How Single Residues Shape a Computed Binder for a DUF2089 Family Protein

The target is a DUF2089 family protein from Hyphomicrobiales, and the binder is a minibinder of 91 residues.

Target sequence: MSRCLQCDQALEVSQLRCRGCEVTHSGRFMTGRLARLSGSQQRLIEQVILAGGNLKEVARDAEVSYPTFRKRLEAVIDDLNELRRRDDETARALLEDVEHKRLAPEAAARQIKEMNGGT

Starting binder sequence: DPYPLKEISVIQNSDGSYNFRVRAKRPINATLTVKEGGKEILYKSANVEIFEALVPPGKIQRQELEVDGQLPIVIEVNRNGYQSLYRKKPQ

In silico complex, binder last:
Amino acid sequence: MSRCLQCDQALEVSQLRCRGCEVTHSGRFMTGRLARLSGSQQRLIEQVILAGGNLKEVARDAEVSYPTFRKRLEAVIDDLNELRRRDDETARALLEDVEHKRLAPEAAARQIKEMNGGT
Amino acid sequence: DPYPLKEISVIQNSDGSYNFRVRAKRPINATLTVKEGGKEILYKSANVEIFEALVPPGKIQRQELEVDGQLPIVIEVNRNGYQSLYRKKPQ
């Protein structure tokens, strides 16, 4: 569920529900970097982790040559690096807002942590 | 009842303002304070089951909701409109 079925743009989270008290929070929320990858890229990452980093095992299970699998993996790495680069630019802008006293330091830290997938 | 809230909604309008809405299971003493750049731009207090406010547009806002004397729920809105939520800590 990471990309729009109609236009292929990234989906955003607009609503969250508490499992405990069932309160609903509606708004516009940041998602962690991994969640912004496509579903197929996320599955590839999961497969690599479940294989303990054994890339040959993953390639065999996917019935592709190791060089072909390696190329797919490197494309995912490139996409993650680009997302990280964009997030670093956002973080720099938040820190500039702190420097000019437009944003509290702890607010900036919280938003940077959320962008990196933290709680 | 320690959990009176059913919905907290902060939805941006096309003109940049926000529709702030809270629904509760029972009437709550709700106070909303909104600051931009440290300056208060909105204050509203009511004893209601449905609390609504139109928040003026702003690039970076701190919206604080106090319910029934508890520590405020803080909604930090960044310059791109994304929201971060947390419970204000003492001091």
């Amino acid at each position: 569920m990471s990309r729009c079925l109609q236009c292929d743009q990234a989906l955003e989270v607009s609503q969250l529900r508490c499992r405990g008290c069932e309160v609903t929070h509606s708004g516009r929320f940041m998602t962690g970097r991994l969640a912004r990858l496509s579903g197929s890229q996320q599955r590839l990452i999961e497969q690599v982790i479940l294989a303990g980093g054994n890339l040959k095992e993953v390639a065999r299970d996917a019935e592709v040559s190791y060089p072909t699998f390696r190329k797919r993996l490197e494309a995912v790495i490139d996409d993650l690096n680009e997302l990280r680069r964009r997030d670093d630019e956002t973080a720099r802008a938040l820190l500039e807002d702190v420097e000019h006293k437009r944003l509290a330091p702890e607010a900036a830290a919280r938003q940077i942590k959320e962008m990196n997938g933290g709680t | 009842d320690p959990y009176p809230l059913k919905e907290i909604s902060v939805i941006q309008n096309s003109d940049g303002s926000y529709n702030f809405r809270v629904r509760a299971k029972r009437p709550i003493n709700a106070t909303l304070t909104v600051k931009e750049g440290g300056k208060e731009i909105l204050y509203k207090s009511a004893n209601v089951e449905i609390f609504e406010a139109l928040v003026p547009p702003g690039k970076i806002q701190r919206q604080e909701l106090e319910v029934d004397g508890q520590l405020p729920i803080v909604i930090e809105v960044n310059r791109n409109g994304y929201q971060s939520l947390y419970r204000k800590k003492p001091q």

The structures and the verdicts in this document are all computed: predicted interface scores, not measured affinities, decide what counts as better, and whether any of these designs really binds is unknown.

Step 1. The replacement is G37A, in a binder loop. It is disfavored by the calculation, so the starting design remains the running best. Neither the glycine nor the alanine has a steady contact with the target, so nothing at the site itself explains the result. Two contacts disappear elsewhere: binder I11 no longer rests against target S26, and binder Q83 no longer rests against target G27. Glycine is the most flexible residue, so even a small added side chain may disturb the loop, though that is only an inference.

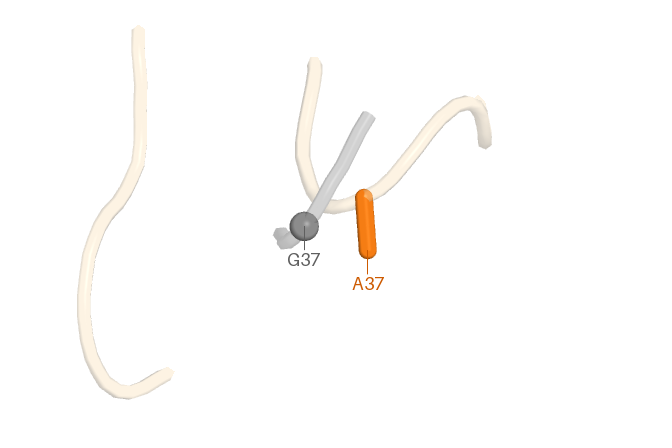
G37A in close-up, with the old side chain in gray, the new one in orange and no target residue near enough to be drawn (target residues are blue in these views). These views use one predicted model apiece and draw its polar contacts as dashes; the text follows the consensus of the predictions, so the two can differ.

Step 2. The replacement is I60H, in another binder loop. The calculation neither favors nor disfavors it, and the running best stays as it was. Isoleucine lies against target D97. Histidine instead forms a hydrogen bond to D97 and reaches target L103, while binder Q83 again loses its contact with G27. A polar ring suits an acidic neighbor, but the gain may simply offset the loss of a greasy side chain.

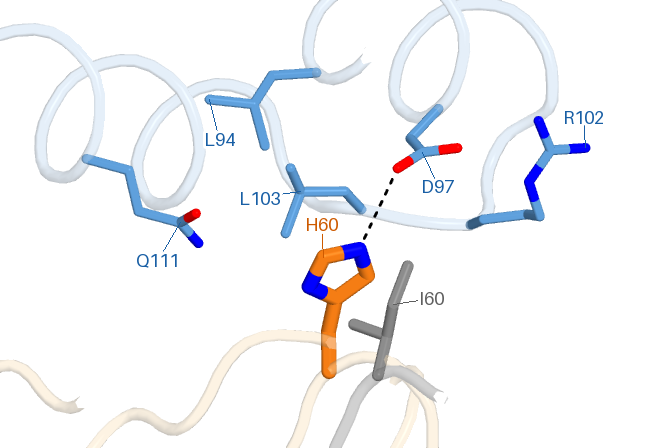
I60H in close-up, with target residues L94, D97, R102, L103 and Q111.

Step 3. The replacement is L54E, on strand 5 of the binder. The calculation sees no real difference, and the design is not carried forward. Leucine has no steady contact with the target here, and neither does glutamate. Swapping a greasy side chain for a charged one is a drastic change in chemistry, so the flat result probably reflects how little this position matters to the interface.

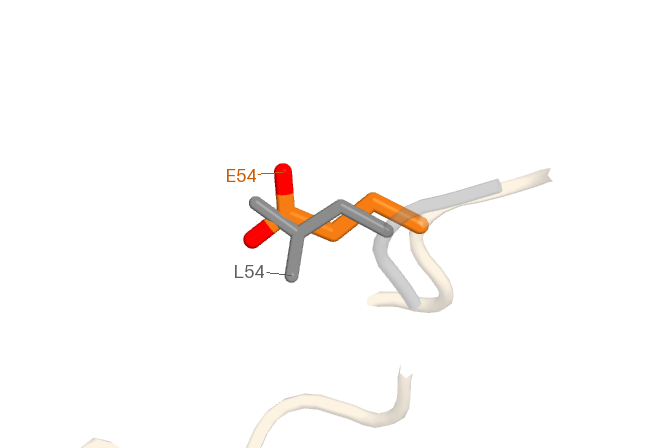
L54E in close-up, with no target residue near enough to be drawn.

Step 4. The replacement is N80W, in the loop leading into strand 8. It is favored by the calculation and becomes the running best. Asparagine contributes only a hydrogen bond from its backbone to target R28. Tryptophan keeps that bond and adds a broad side chain that covers target T90, A93 and L94 on a helix. Binder I60 also picks up a contact with target R102. The likely reason is size: a large, mostly nonpolar ring system fills space beside small and greasy target residues that asparagine leaves uncovered.

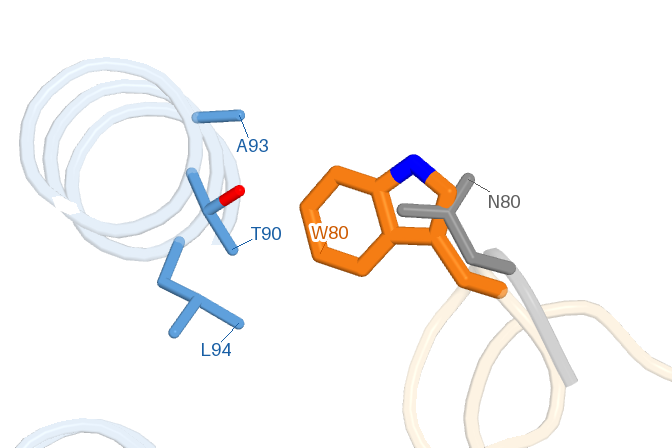
N80W in close-up, with target residues T90, A93 and L94.

Step 5. The replacement is S84V, on strand 8. It is favored by the calculation, and the running best now carries both N80W and S84V. Serine makes a hydrogen bond to target E114. Valine gives that up and nestles against target R110, Q111 and E114 instead. Nearby, binder E76 gains a salt bridge with R110 and a hydrogen bond from its backbone to Q111, although binder R62 now sits close to R110, which has the same charge. The added nonpolar contact probably outweighs one lost hydrogen bond.

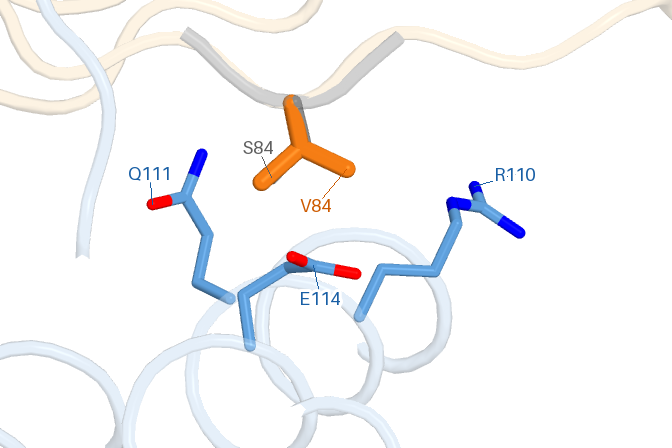
S84V in close-up, with target residues R110, Q111 and E114.

Step 6. Four replacements come together: E76Q on strand 7, and Y82W, Q83R and V84L on strand 8. The set is strongly disfavored by the calculation, and the running best is kept. Glutamine at 76 cannot hold the salt bridge with target R110. Tryptophan at 82 loses tyrosine's hydrogen bonds to target E12 and R28, arginine at 83 no longer touches F29, and leucine at 84 keeps only Q111 of valine's three partners. Lost charge pairing and polar contacts may both contribute, but the set cannot show which replacement does the harm.

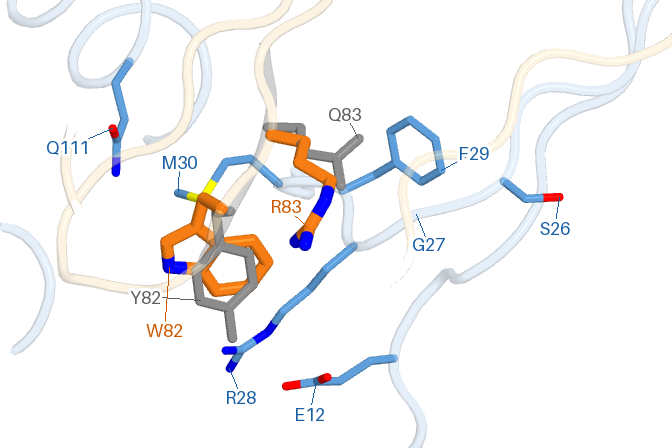
Y82W and Q83R in close-up, with target residues E12, S26, G27, R28, F29, M30 and Q111.

Step 7. The replacement is R79H, in the loop between strands 7 and 8. It is disfavored by the calculation and is not carried forward. Arginine forms a salt bridge with target D97, while also sitting near target R102, a residue of like charge. Histidine does no more than graze D97, and binder I60 loses its contact with L103. Histidine is shorter than arginine and often uncharged, so it is probably a weaker partner for the aspartate.

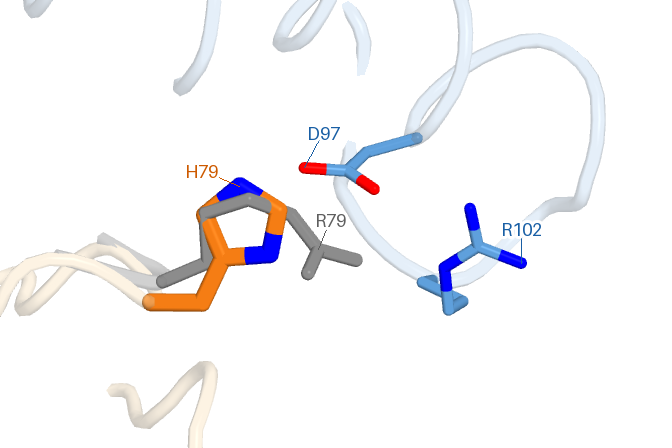
R79H in close-up, with target residues D97 and R102.

Step 8. Four replacements are made at once: L5F, R62S on strand 6, and G81W and Q83H on strand 8. This set is strongly disfavored by the calculation, leaving the running best in place. Phenylalanine at 5 makes firmer contact with target V23, and serine at 62 removes the like charge near R110. Tryptophan at 81 does little more than brush R28, as glycine does. Histidine at 83 trades the backbone pairing with R28 for a bond from its side chain to R28's backbone, and loses F29. That lost pairing is a plausible part of the problem, but no single replacement can be blamed.

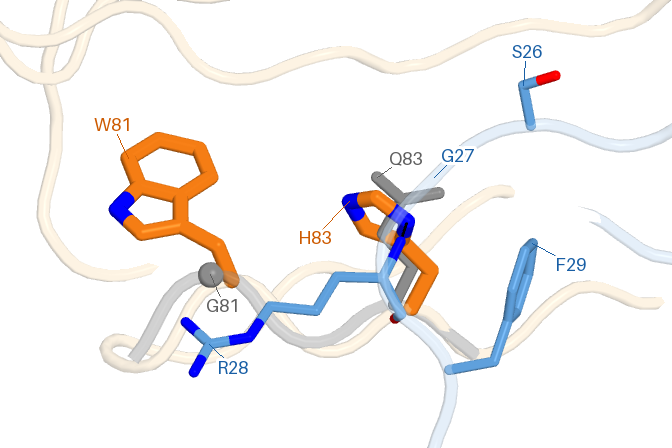
Q83H and G81W in close-up, with target residues S26, G27, R28 and F29.

Step 9. The replacement is G81Y, on strand 8. It is disfavored by the calculation, and the running best does not change. Glycine has only a marginal contact with target R28, and tyrosine has much the same, with no other contact gained or lost. The contacts therefore don't explain the result. One possibility is that a bulky side chain fits poorly where the strand has only a glycine.

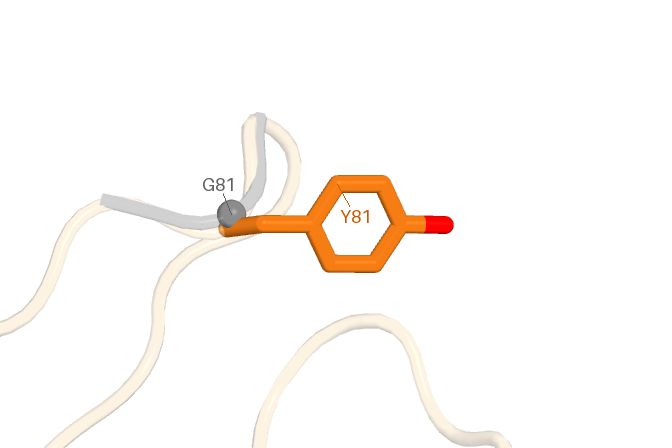
G81Y in close-up, with no target residue near enough to be drawn.

Step 10. The replacement is Y3H, in the loop near the start of the binder. The calculation rates it level with the running best, which is retained. Tyrosine rests against target C21, and so does histidine. Both side chains carry a flat aromatic ring, which may be why one can stand in for the other here.

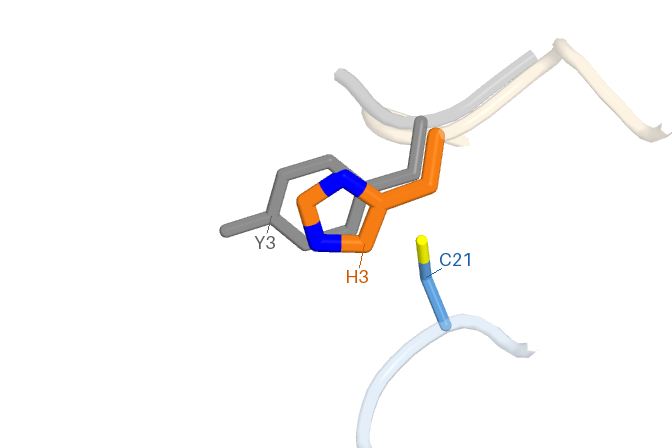
Y3H in close-up, with target residue C21.

Step 11. The set is R62D on strand 6, N78S on strand 7, W80I in the loop and Y82N on strand 8. Together they are disfavored by the calculation, and none is carried forward. Aspartate at 62 removes the like charge near target R110 but makes no steady contact of its own. Serine at 78 loses the hydrogen bond to Q111. Isoleucine at 80 still touches T90 but not A93 or L94, and asparagine at 82 keeps only M30 from tyrosine's contacts with E12, R28, F29 and M30. Smaller side chains at 80 and 82 cover less of the target, a likely but unseparated cause.

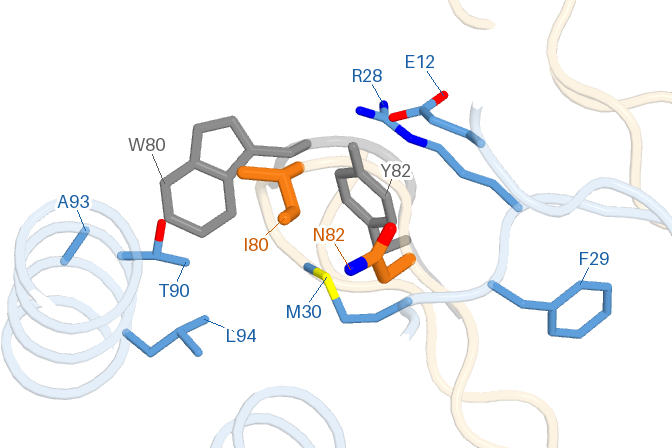
Y82N and W80I in close-up, with target residues E12, R28, F29, M30, T90, A93 and L94.

Step 12. The replacements are Y3H and I60G in loops, Q63L on strand 6, and W80D in the loop before strand 8. The combination is disfavored by the calculation, so the running best stands. Histidine at 3 keeps its contact with target C21, and position 63 has no steady contact either way. Glycine at 60 lets go of D97 and merely skims R102 and L103. Aspartate at 80 retains the backbone bond to R28 but none of tryptophan's contacts with T90, A93 and L94. Losing bulk at 60 and 80 is the plainest explanation, though their shares can't be divided.

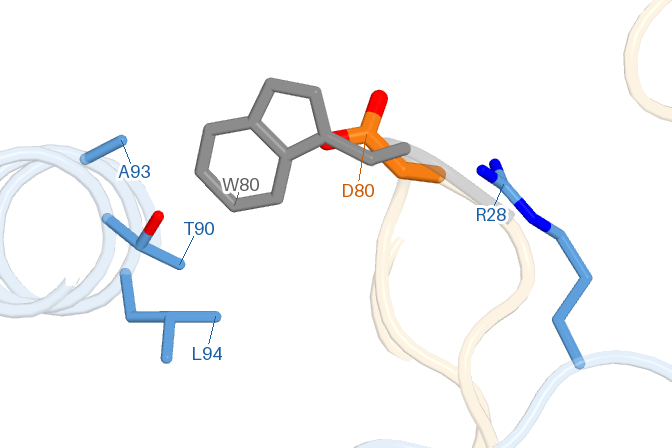
W80D in close-up, with target residues R28, T90, A93 and L94.

Step 13. The replacement is V10I, on strand 1. It makes no clear difference to the calculation, and the running best is unchanged. Valine's contact with the target is a backbone-to-backbone hydrogen bond with S26, and isoleucine makes the same one. Because the two side chains are similar in shape and both greasy, the strand probably accepts either.

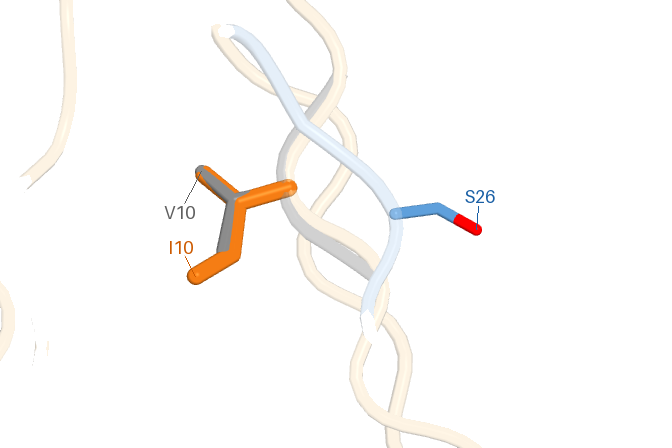
V10I in close-up, with target residue S26.

Step 14. The set is P27R, G37A and I60Y in loops, with V84T on strand 8. It is disfavored by the calculation, and nothing is carried forward. Positions 27 and 37 have no steady target contact before or after, though G37A was also disfavored alone in the starting design. Tyrosine at 60 gains a hydrogen bond to target D97 and a contact with L94, but leaves R102. Threonine at 84 still touches R110 but no longer Q111 or E114. Threonine is more polar than valine, which may suit this spot less well, but the set leaves the cause open.

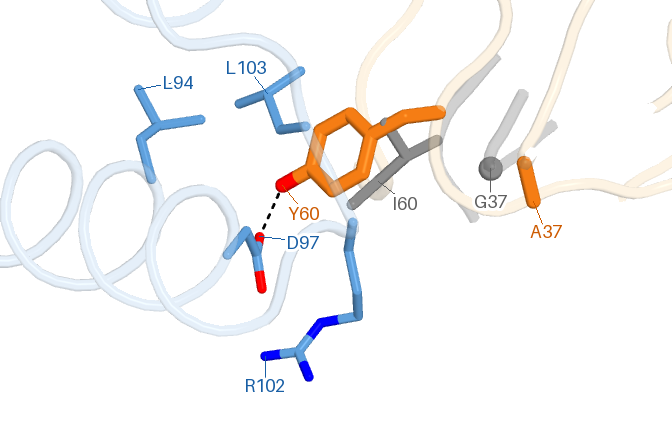
I60Y and G37A in close-up, with target residues L94, D97, R102 and L103.

Step 15. The replacement is Y86Q, on strand 8. It is strongly disfavored by the calculation, and the running best remains in place. Tyrosine both lies against target R110 and forms a hydrogen bond to it. Glutamine keeps some contact with R110 but not the bond. Farther away, binder I60 loses D97 and R102, and I11 loses S26. Losing the aromatic ring, a broad surface for the arginine to rest on, is a reasonable explanation.

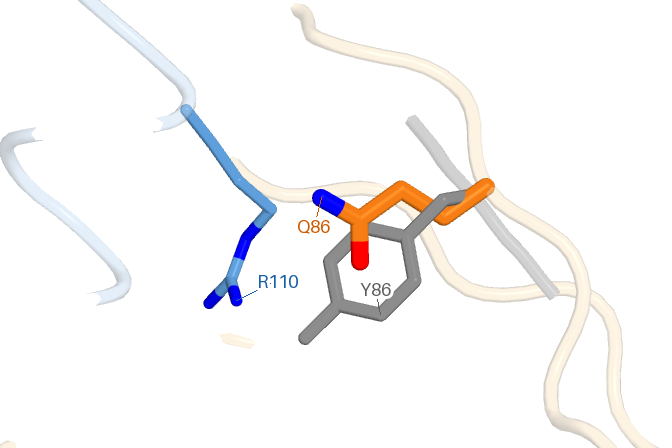
Y86Q in close-up, with target residue R110.

Step 16. Four replacements arrive together: I60H and R79K in loops, and Q83L and Y86F on strand 8. The set is favored by the calculation, and all four join the running best. Histidine at 60 forms a hydrogen bond to target D97 and still touches it and L103. Lysine at 79 keeps the salt bridge with D97 without crowding R102. Leucine at 83 holds glutamine's contacts with G27 and F29 and its backbone pairing with R28. Phenylalanine at 86 stays against R110 without tyrosine's hydrogen bond. A greasy side chain beside F29 and less like-charge repulsion could both help, but the gain belongs to the set.

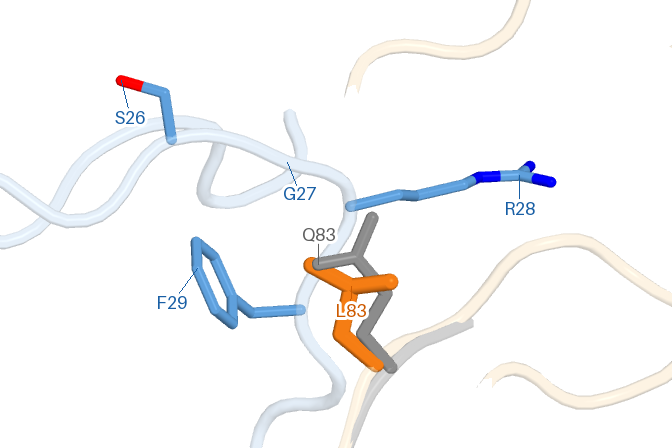
Q83L in close-up, with target residues S26, G27, R28 and F29.

Step 17. The replacement is L83W, on strand 8. It is strongly disfavored by the calculation, and the running best keeps its leucine. Leucine touches target G27 and F29 and pairs with R28 through the backbone. Tryptophan keeps all of this and adds contacts with S26 and R28, so a contact tally alone would point the other way. The side chain may simply be too large for the space, but the contacts don't show that.

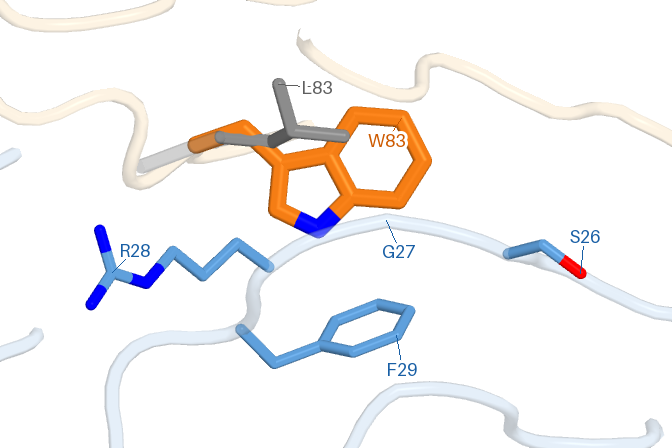
L83W in close-up, with target residues S26, G27, R28 and F29.

Step 18. The replacement is K79L, in the loop between strands 7 and 8. It is disfavored by the calculation and is not carried forward. Lysine forms a salt bridge with target D97, whereas leucine just skirts it. An uncharged, greasy side chain cannot pair with an aspartate, which is probably why the change fails to help.

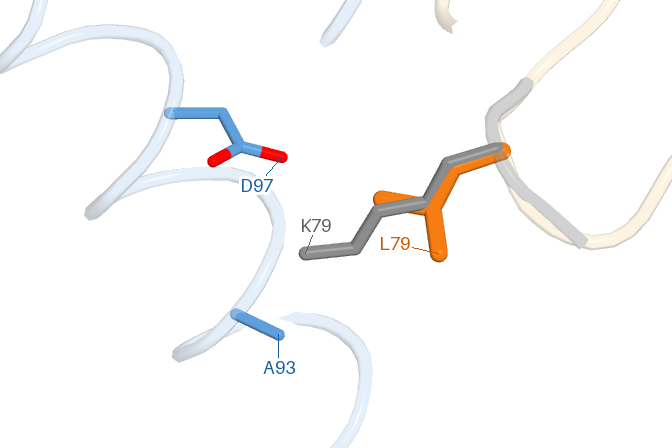
K79L in close-up, with target residues A93 and D97.

The overall best is therefore the design from step 16, which the calculation strongly favors over the start. It carries I60H, R79K, N80W, Q83L, S84V and Y86F.

Final binder sequence: DPYPLKEISVIQNSDGSYNFRVRAKRPINATLTVKEGGKEILYKSANVEIFEALVPPGKHQRQELEVDGQLPIVIEVNKWGYLVLFRKKPQ

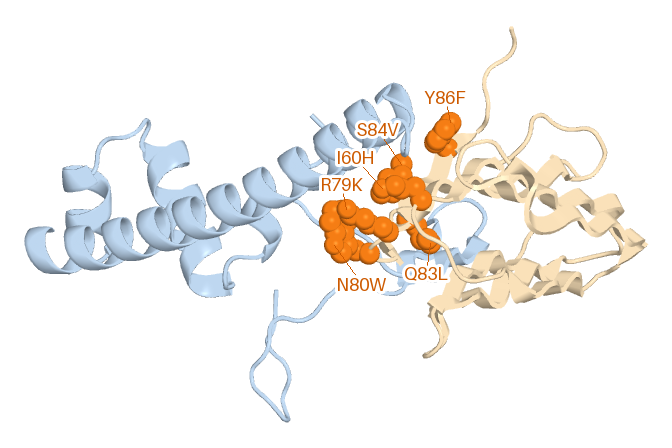
The whole final complex, with the target in pale blue, the binder in pale orange and the side chains that differ from the start as orange spheres.

What this target wants from a binder, as far as the predictions go, is a strand edge, a few nonpolar side chains and well-placed charge. Binder K6, I8 and V10 pair through their backbones with target T24 and S26, and position 83 pairs with R28. Around that frame, the predictions favor a broad tryptophan at 80, against T90, A93 and L94, and a compact valine at 84, beside R110, Q111 and E114. They favor a positive charge at 79 to meet D97: both histidine and leucine are disfavored there on their own.

At 86 the predictions favor an aromatic ring against R110. Phenylalanine appears in a favored set, while glutamine alone is strongly disfavored. At 83, leucine also comes from that favored set, and tryptophan is strongly disfavored, so more contact is not always better. Tyrosine at 82 and glutamate at 76 look worth keeping for their polar and charged contacts, but their replacements were tried only in groups.

Other positions are more forgiving. Tyrosine or histidine at 3, valine or isoleucine at 10, and leucine or glutamate at 54 score alike. Histidine matches isoleucine at 60 when tried alone. The predictions advise against filling in the glycines at 37 and 81, even though neither has much contact with the target.